User: The target is a ParB/Sulfiredoxin domain-containing protein: MENIKKAIKEAIKNCKDRSKLLNDIREYLHKEISEVNQPIDLVKWVPIKDVQPNDYNPNSVAKVEMGLLYKSIKHDGYTQPIVTIYDEDIKKYVIVDGFHRYFTCLQNKDIQERNKGLLPIVVIEKDKNERMAATVRHNRARGSHSISGMSSMVFDMLENGWTEDEICNHLGMEPEEVLKLKHITGFSKLFENVEYKKTWQTKKMIRIKKEYNEQN

The starting design is a 64-residue minibinder: SPGLSEEVREKLRIALSYVRDTKDTLHDIMTNYGEPYGPDFLMAVQQMYLAASRIERKIVRLLQ

Predicted starting complex, target first:
Amino acid sequence: MENIKKAIKEAIKNCKDRSKLLNDIREYLHKEISEVNQPIDLVKWVPIKDVQPNDYNPNSVAKVEMGLLYKSIKHDGYTQPIVTIYDEDIKKYVIVDGFHRYFTCLQNKDIQERNKGLLPIVVIEKDKNERMAATVRHNRARGSHSISGMSSMVFDMLENGWTEDEICNHLGMEPEEVLKLKHITGFSKLFENVEYKKTWQTKKMIRIKKEYNEQN
Amino acid sequence: SPGLSEEVREKLRIALSYVRDTKDTLHDIMTNYGEPYGPDFLMAVQQMYLAASRIERKIVRLLQ
């Protein structure tokens, strides 16, 4: 143990990027110690600019919820990592779960300065379609997202050409659940009028945010 | 895409550079200038950032 501690102290002394050194050491240990082969064992501290939301997550910034989370992070620091999948096309960690922990850092300079511009993330290995499903599963399992939040995601999947059967299969939803969400989200507005505009899409996002905030 | 001319590939690389610069500027706005304008402004800029990421993905896939 003393020889290992000495070698690590020398590496810290000589390194130009301590966060990279930390991530590299953790990655080596995670790879070599197979007994703890879970994403949570390999927390990485990465620049904020390397992290982004996914296209399928409901974008809610409830003022009260964000204020409580900010106070918690300010007093206790980050106790939970942001769950991500790495996207090689854009070279970004795309958020599966933890949007509000990400947004708290983005919004608050005191948090950014304390974190030295870094965010704690873990990486799960999923393909693109599984990324969409994992986002919904994580949101449902947490119980933090409303029916309206799930409705927004189902609505976006339908707009992107997903069939109802594909949605049910990938999200573990029953056909009755998808039908119920179509009624709640105003999905019928997609079929109402040829005058539907991008402004309606913006109003749709505002409505989804409002419904999400009202449902806890 | 194997069928693209080198001229078209070069133009796509130029467009990719512009998209990446746009993303950097939008991110700078969000992290260094966005706090006084509140969360709705940050969300709006973030949506533009995500749209740029979609364009970036498409260009990268064409260049593969």
């Amino acid at each position: 143990m003393e020889n290992i501690k000495k070698a690590i102290k020398e590496a810290i002394k000589n390194c130009k990027d301590r966060s990279k050194l930390l991530n590299d050491i953790r990655e080596y240990l995670h790879k070599e110690i197979s007994e703890v082969n879970q994403p949570i064992d390999l927390v990485k501290w990465v620049p904020i600019k390397d992290v982004q939301p996914n296209d399928y997550n409901p974008n809610s910034v409830a003022k009260v919820e964000m204020g409580l989370l900010y106070k918690s992070i300010k007093h206790d620091g980050y106790t939970q990592p942001i769950v991500t999948i790495y996207d090689e096309d854009i070279k970004k960690y795309v958020i599966v779960d933890g949007f509000h922990r990400y947004f708290t850092c983005l919004q608050n300079k005191d948090i950014q300065e304390r974190n030295k511009g870094l965010l704690p993330i873990v990486v799960i290995e999923k393909d693109k379609n599984e990324r969409m499903a994992a986002t919904v599963r994580h949101n449902r399992a947490r119980g933090s997202h409303s029916i309206s939040g799930m409705s927004s995601m189902v609505f976006d999947m339908l707009e992107n050409g997903w069939t109802e059967d594909e949605i049910c299969n990938h999200l573990g939803m029953e056909p009755e659940e998808v039908l119920k969400l179509k009624h709640i989200t105003g999905f019928s507005k997609l079929f109402e009028n040829v005058e539907y505009k991008k402004t309606w899409q913006t109003k749709k996002m505002i409505r989804i945010k409002k419904e999400y905030n009202e449902q806890n | 895409s194997p069928g693209l001319s080198e001229e078209v590939r070069e133009k796509l690389r130029i467009a990719l550079s512009y998209v990446r610069d746009t993303k950097d500027t939008l991110h700078d706005i969000m992290t260094n200038y966005g706090e006084p304008y509140g969360p709705d402004f940050l969300m709006a800029v973030q949506q533009m950032y995500l749209a740029a990421s979609r364009i970036e993905r498409k260009i990268v896939r064409l260049l593969q």

What is the site like?

Reply: The binder's second helix runs from a hydrophobic target patch (Val61, Phe99, Phe103), past Gln52 and Pro53, to the acidic Asp55, Asp87 and Asp89. Its first helix meets the target's Ile48, Lys49 and Leu106. All structures and binding effects here come from computation, not measurement.

User: The first round puts aspartate in place of the binder's Pro39 and glutamate in place of Arg61. What happens?

Reply: Predicted binding is sharply reduced, with no reliable pose. Pro39 rests on the target's Val61 and Phe103, and Arg61 pairs with its Asp89. Acids plausibly suit neither spot.

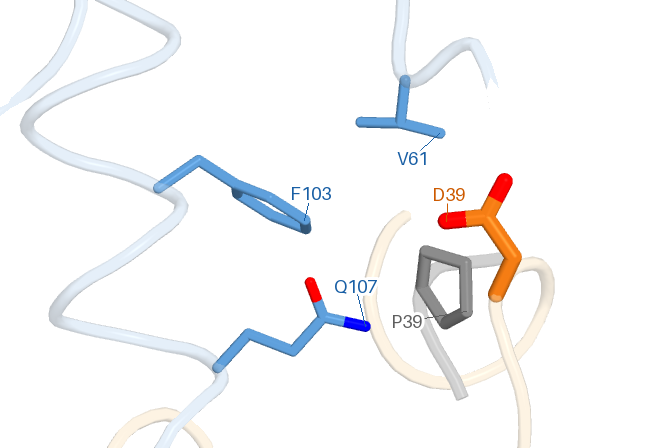
Aspartate in place of Pro39, overlaid on the earlier pose near Val61 and Phe103, with old side chains gray, new ones orange and target residues blue. In every panel, a dashed line is a polar contact in that particular model; the text follows the consensus of the predictions, so the two can differ.

User: What about threonine in place of Leu42 and serine in place of Arg57?

Reply: Predicted binding is essentially unchanged, so the start remains the incumbent. Thr42 keeps the target's Phe103, adds Leu106 and hydrogen-bonds to Gln107. Ser57 gives up salt bridges to the target's Asp55 and Asp87. Gains and losses may cancel.

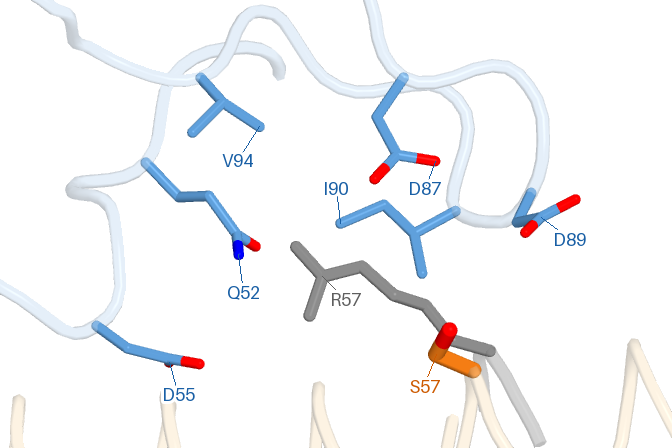
Serine in place of Arg57, near the target's Asp55, Asp87 and Ile90.

User: Glutamine in place of Ser53, with tyrosine in place of Arg54?

Reply: The pair scores far below the incumbent and cannot be placed reliably. Ser53 hydrogen-bonds to the target's Gln52, and Arg54 pairs with its Asp55. Glutamine may be too long, and tyrosine cannot form that salt bridge.

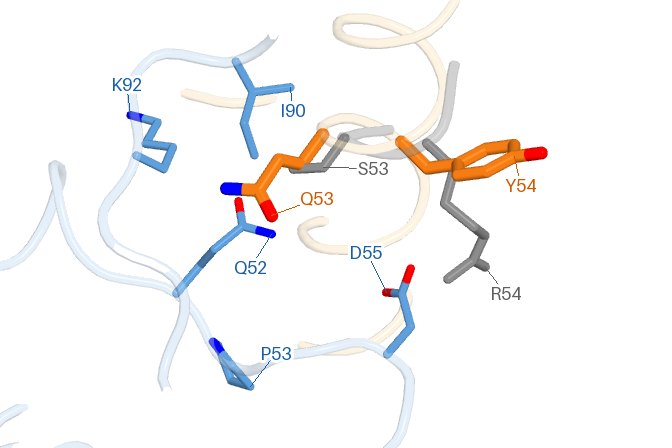
Glutamine in place of Ser53 and tyrosine in place of Arg54, overlaid near the target's Gln52 and Asp55.

User: Tyrosine in place of Leu42 and aspartate in place of Met43?

Reply: Computed binding goes down steeply, leaving no dependable pose. Both original residues touch the target's Phe103, and Met43 also covers Val61 and Phe99. Burying a charge there is probably costly, though tyrosine's bulk could contribute.

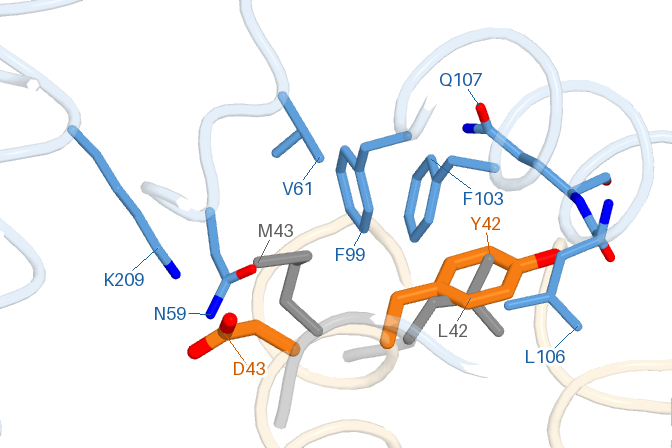
Tyrosine in place of Leu42 and aspartate in place of Met43, overlaid near the target's Phe99 and Phe103.

User: Histidine in place of Leu50, and isoleucine in place of Val60?

Reply: This is a much poorer predicted binder, its placement uncertain. Leu50 lies against the target's Gln52 and Pro53, and Val60 against Asp89. A polar ring may fit worse than leucine, but the mutations cannot be separated.

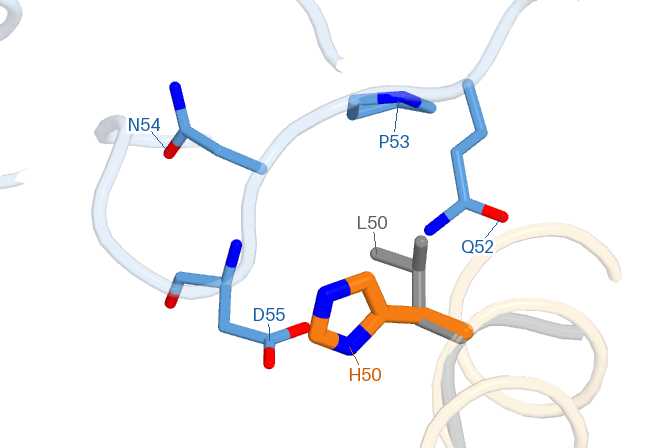
Histidine in place of Leu50, overlaid near the target's Gln52 and Pro53.

User: On the first helix, tyrosine in place of Met30 and histidine in place of Thr31?

Reply: The variant underperforms badly in silico, without a credible pose. Met30 leans on the target's Leu106, while Thr31 only grazes the surface. Rigid rings might crowd this spot.

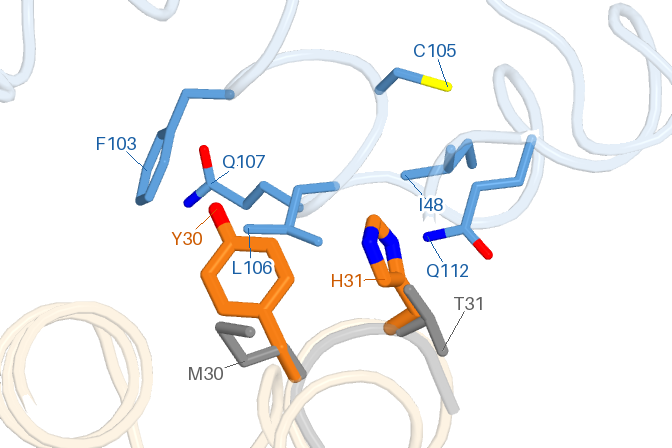
Tyrosine in place of Met30 and histidine in place of Thr31, overlaid near the target's Ile48 and Leu106.

User: Phenylalanine in place of His27, with arginine in place of Thr31?

Reply: Predicted binding is improved, and this becomes the incumbent. Phe27 keeps histidine's contacts with the target's Ile48 and Lys49 and adds Leu106, while Arg31 settles against Ile48. Fuller coverage of these nonpolar side chains may explain the pair's gain.

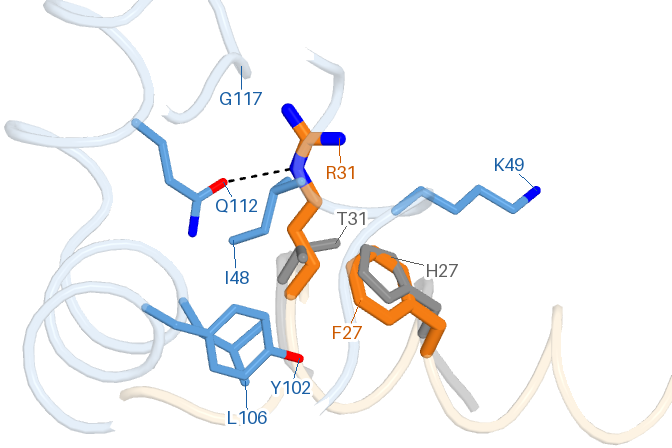
Phenylalanine in place of His27 and arginine in place of Thr31, near the target's Ile48, Lys49 and Leu106.

User: From there, methionine in place of Arg31 and phenylalanine in place of Glu56?

Reply: Computed binding goes down a long way. Met31 retains the target's Ile48 and touches Gln112, and Phe56 meets Ile90 as glutamate does. These contacts do not explain the drop.

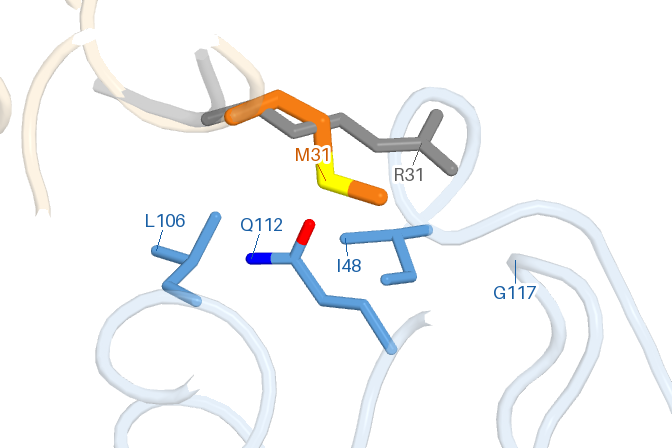
Methionine in place of Arg31, near the target's Ile48 and Gln112.

User: Valine in place of Leu50 and phenylalanine in place of Val60?

Reply: That scores far below the incumbent, and no trustworthy pose emerges. Valine may fall short of the target's Pro53, and phenylalanine may crowd its Asp89. As in round five, either position could be responsible.

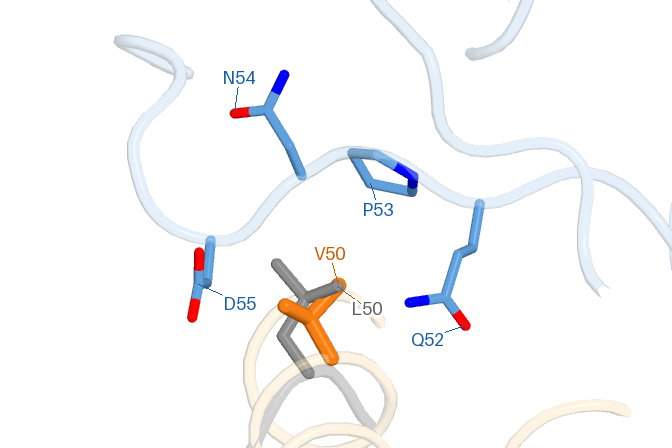
Valine in place of Leu50, near the target's Gln52 and Pro53.

User: Tyrosine in place of both Arg31 and Ser53?

Reply: Predicted binding is greatly reduced, and the pose is unresolved. Arg31 contacts the target's Ile48, and Ser53 bonds to its Gln52. Both larger replacements for Ser53 appear in poorer variants, suggesting limited room, though neither comes alone.

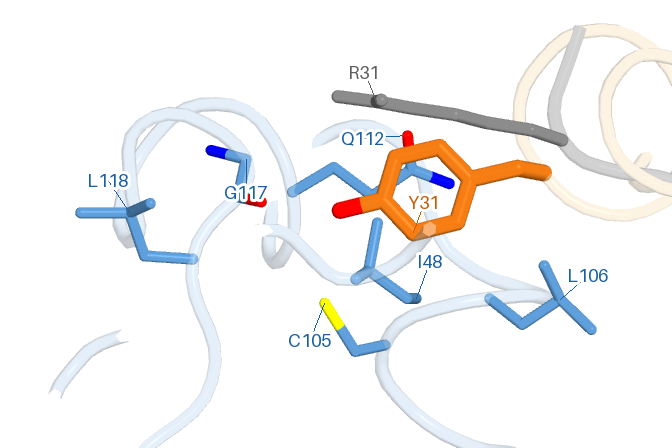
Tyrosine in place of Arg31, overlaid near the target's Ile48 and Gln112.

User: Tryptophan in place of Pro39 and glutamate in place of Leu42?

Reply: The result is a far poorer predicted binder, with a shifted pose. Trp39 trades the target's Val61 and Phe103 for Met66, and Glu42 hydrogen-bonds to Gln107 but leaves Phe103. The binder's Met43 also loses Val61 and Phe99, so uncovering the hydrophobic patch is a likely cause.

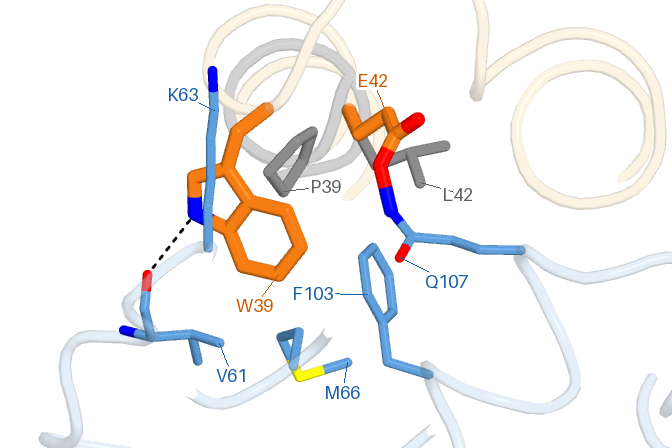
Tryptophan in place of Pro39 and glutamate in place of Leu42, near the target's Met66, Phe103 and Gln107, with the old binder overlaid on the new pose.

User: Tyrosine in place of Met30, now with isoleucine in place of Arg57?

Reply: It underperforms heavily in silico and has no reliable placement. Isoleucine cannot keep Arg57's salt bridge to the target's Asp87. Yet round two tolerates losing that arginine, so suspicion leans toward Tyr30, shared with round six, beside the target's Leu106.

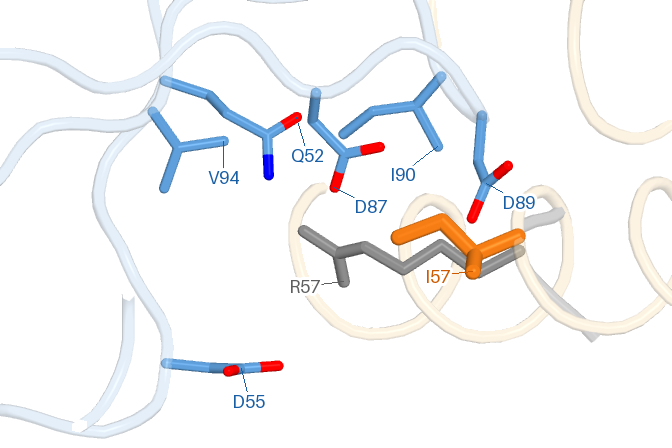
Isoleucine in place of Arg57, overlaid near the target's Asp87 and Ile90.

User: Methionine in place of Gln46 and alanine in place of Met48?

Reply: This outperforms the incumbent in silico and replaces it. Gln46 contacts the target's Pro53; Met46 also reaches Phe99 and Phe103, a natural setting for a flexible nonpolar chain. Binder position 48 has no lasting contact either way, so Met46 is the likelier contributor, though it is not tested alone.

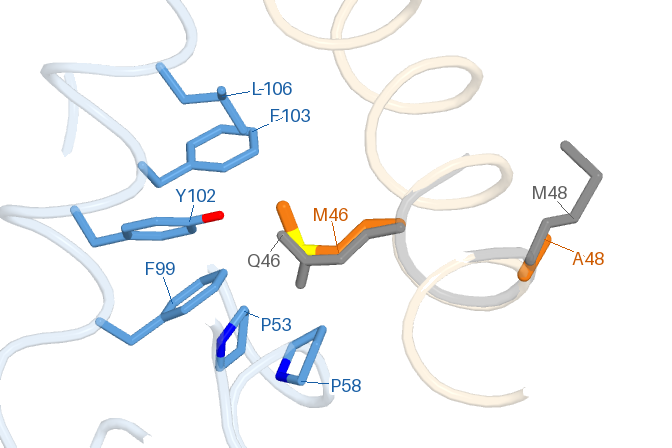
Methionine in place of Gln46 and alanine in place of Met48, with the target's Pro53, Phe99 and Phe103.

User: Serine in place of Gly34 and arginine in place of Gln64?

Reply: Computed binding goes up, and both mutations carry forward. Gln64 merely brushes the target's Asp89, whereas Arg64 forms a salt bridge with it. Position 34 stays off the interface, but the binder's Leu42 gains the target's Leu106, and Met46 gains Tyr102. Charge pairing and closer packing may both help.

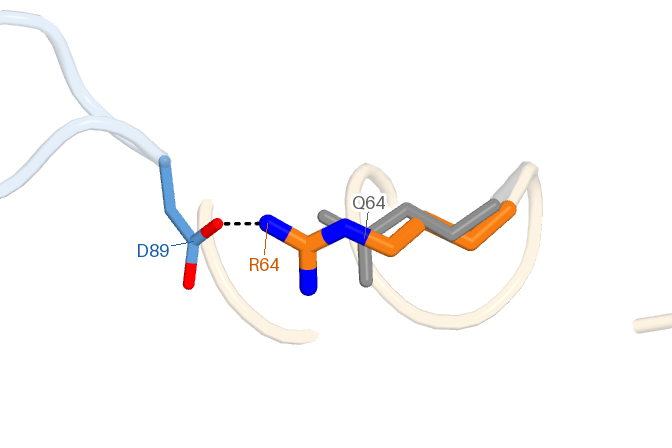
Arginine in place of Gln64, beside the target's Asp89.

User: Threonine in place of Asn32 and methionine in place of Gln47?

Reply: Predicted binding is about the same, so the incumbent stays. Thr32 still hydrogen-bonds to the target's Lys109, now through backbone, and Met47 rests on Pro58, which glutamine only skims. The binder's Arg31 loses a hydrogen bond to the target's Gln112, perhaps offsetting that gain.

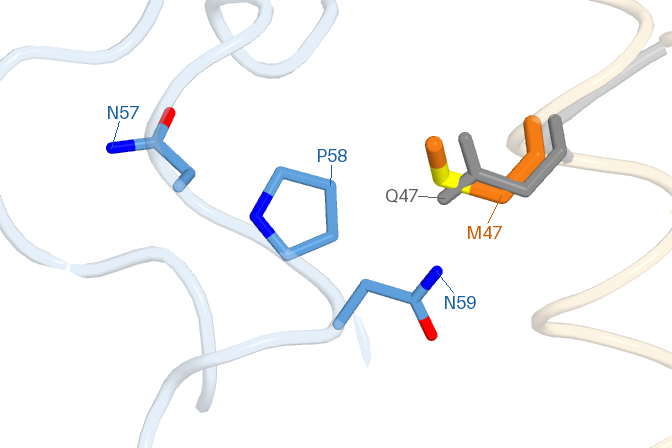
Methionine in place of Gln47, near the target's Pro58 and Asn59.

User: Leucine in place of both Pro39 and Tyr49?

Reply: The variant scores far below the incumbent, with no convincing pose. Pro39 touches the target's Phe103, and Tyr49 its Gln52. Leucine is nonpolar, so proline's shape or tyrosine's broad ring may be what is missing.

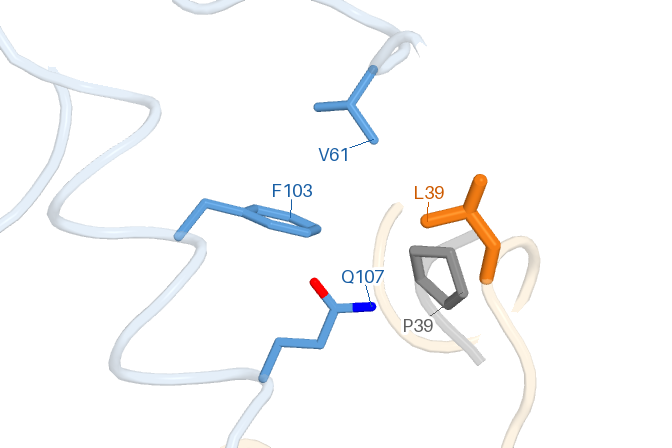
Leucine in place of Pro39, overlaid near the target's Val61 and Phe103.

User: Threonine in place of Met46 and aspartate in place of Tyr49?

Reply: Computed binding goes down sharply, and the pose becomes uncertain. Threonine is probably too short to span the target's Pro53, Phe99, Tyr102 and Phe103 as Met46 does, and aspartate offers no ring to lay against Gln52.

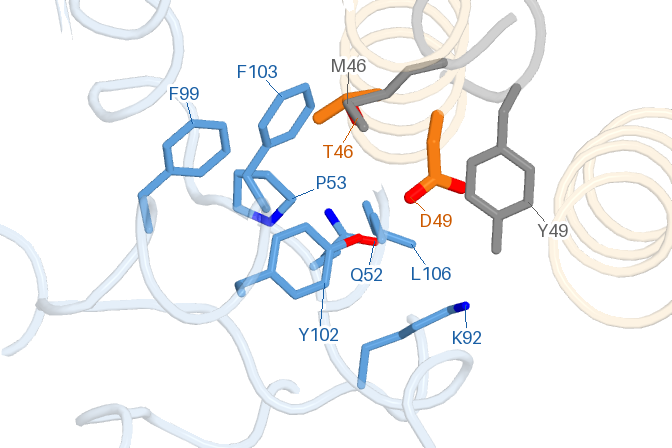
Threonine in place of Met46 and aspartate in place of Tyr49, near the target's Gln52, Phe99 and Phe103.

User: Methionine in place of Phe27 and lysine in place of Glu56?

Reply: Predicted binding is strongly reduced, with no dependable placement. Methionine may cover the target's Ile48, Lys49 and Leu106 less well than the ring. Glu56, beside the target's Ile90, is also replaced in round eight's drop, so it may matter too.

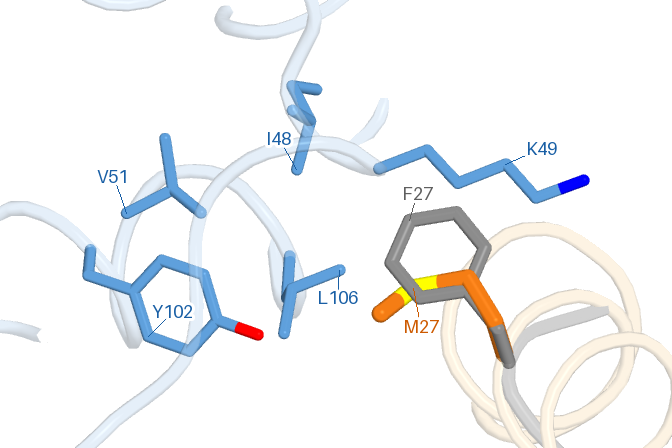
Methionine in place of Phe27, overlaid near the target's Ile48, Lys49 and Leu106.

User: Which design comes out best?

Reply: The incumbent from round fourteen, carrying Phe27, Arg31, Ser34, Met46, Ala48 and Arg64. It scores far above the start, with a confidently modelled interface: SPGLSEEVREKLRIALSYVRDTKDTLFDIMRNYSEPYGPDFLMAVMQAYLAASRIERKIVRLLR

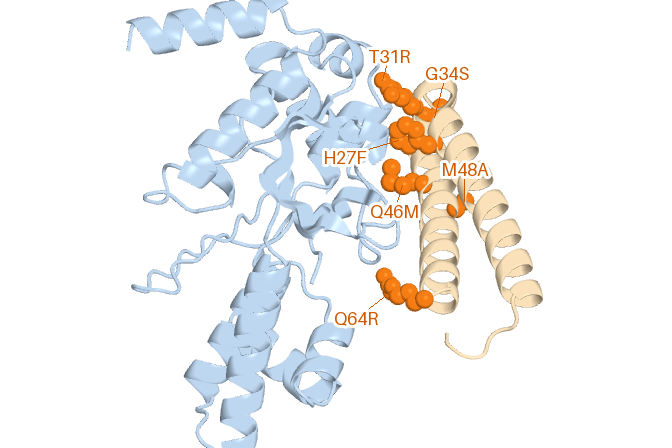
The final complex, target pale blue and binder pale orange, with side chains that differ from the start as orange spheres.

User: What does this target want from a binder?

Reply: The predictions favor nonpolar coverage of the target's aromatic patch around Phe99, Tyr102 and Phe103, supplied by the binder's Pro39, Leu42, Met43 and Met46. On the first helix, they favor an aromatic Phe27 across the target's Ile48 and Leu106, with Arg31 hydrogen-bonding to its Lys109 and Gln112.

Around the target's Gln52 and Pro53, they favor keeping the binder's Tyr49, Leu50 and small, polar Ser53. The acidic end suits arginines: binder position 54 for Asp55, and 61 and 64 for Asp89. Arg57 appears more dispensable.

They disfavor acids facing the aromatic patch, bulk at binder positions 30 and 53, and replacing Pro39 or Glu56. Because every mutation comes paired, each single-position preference remains an inference.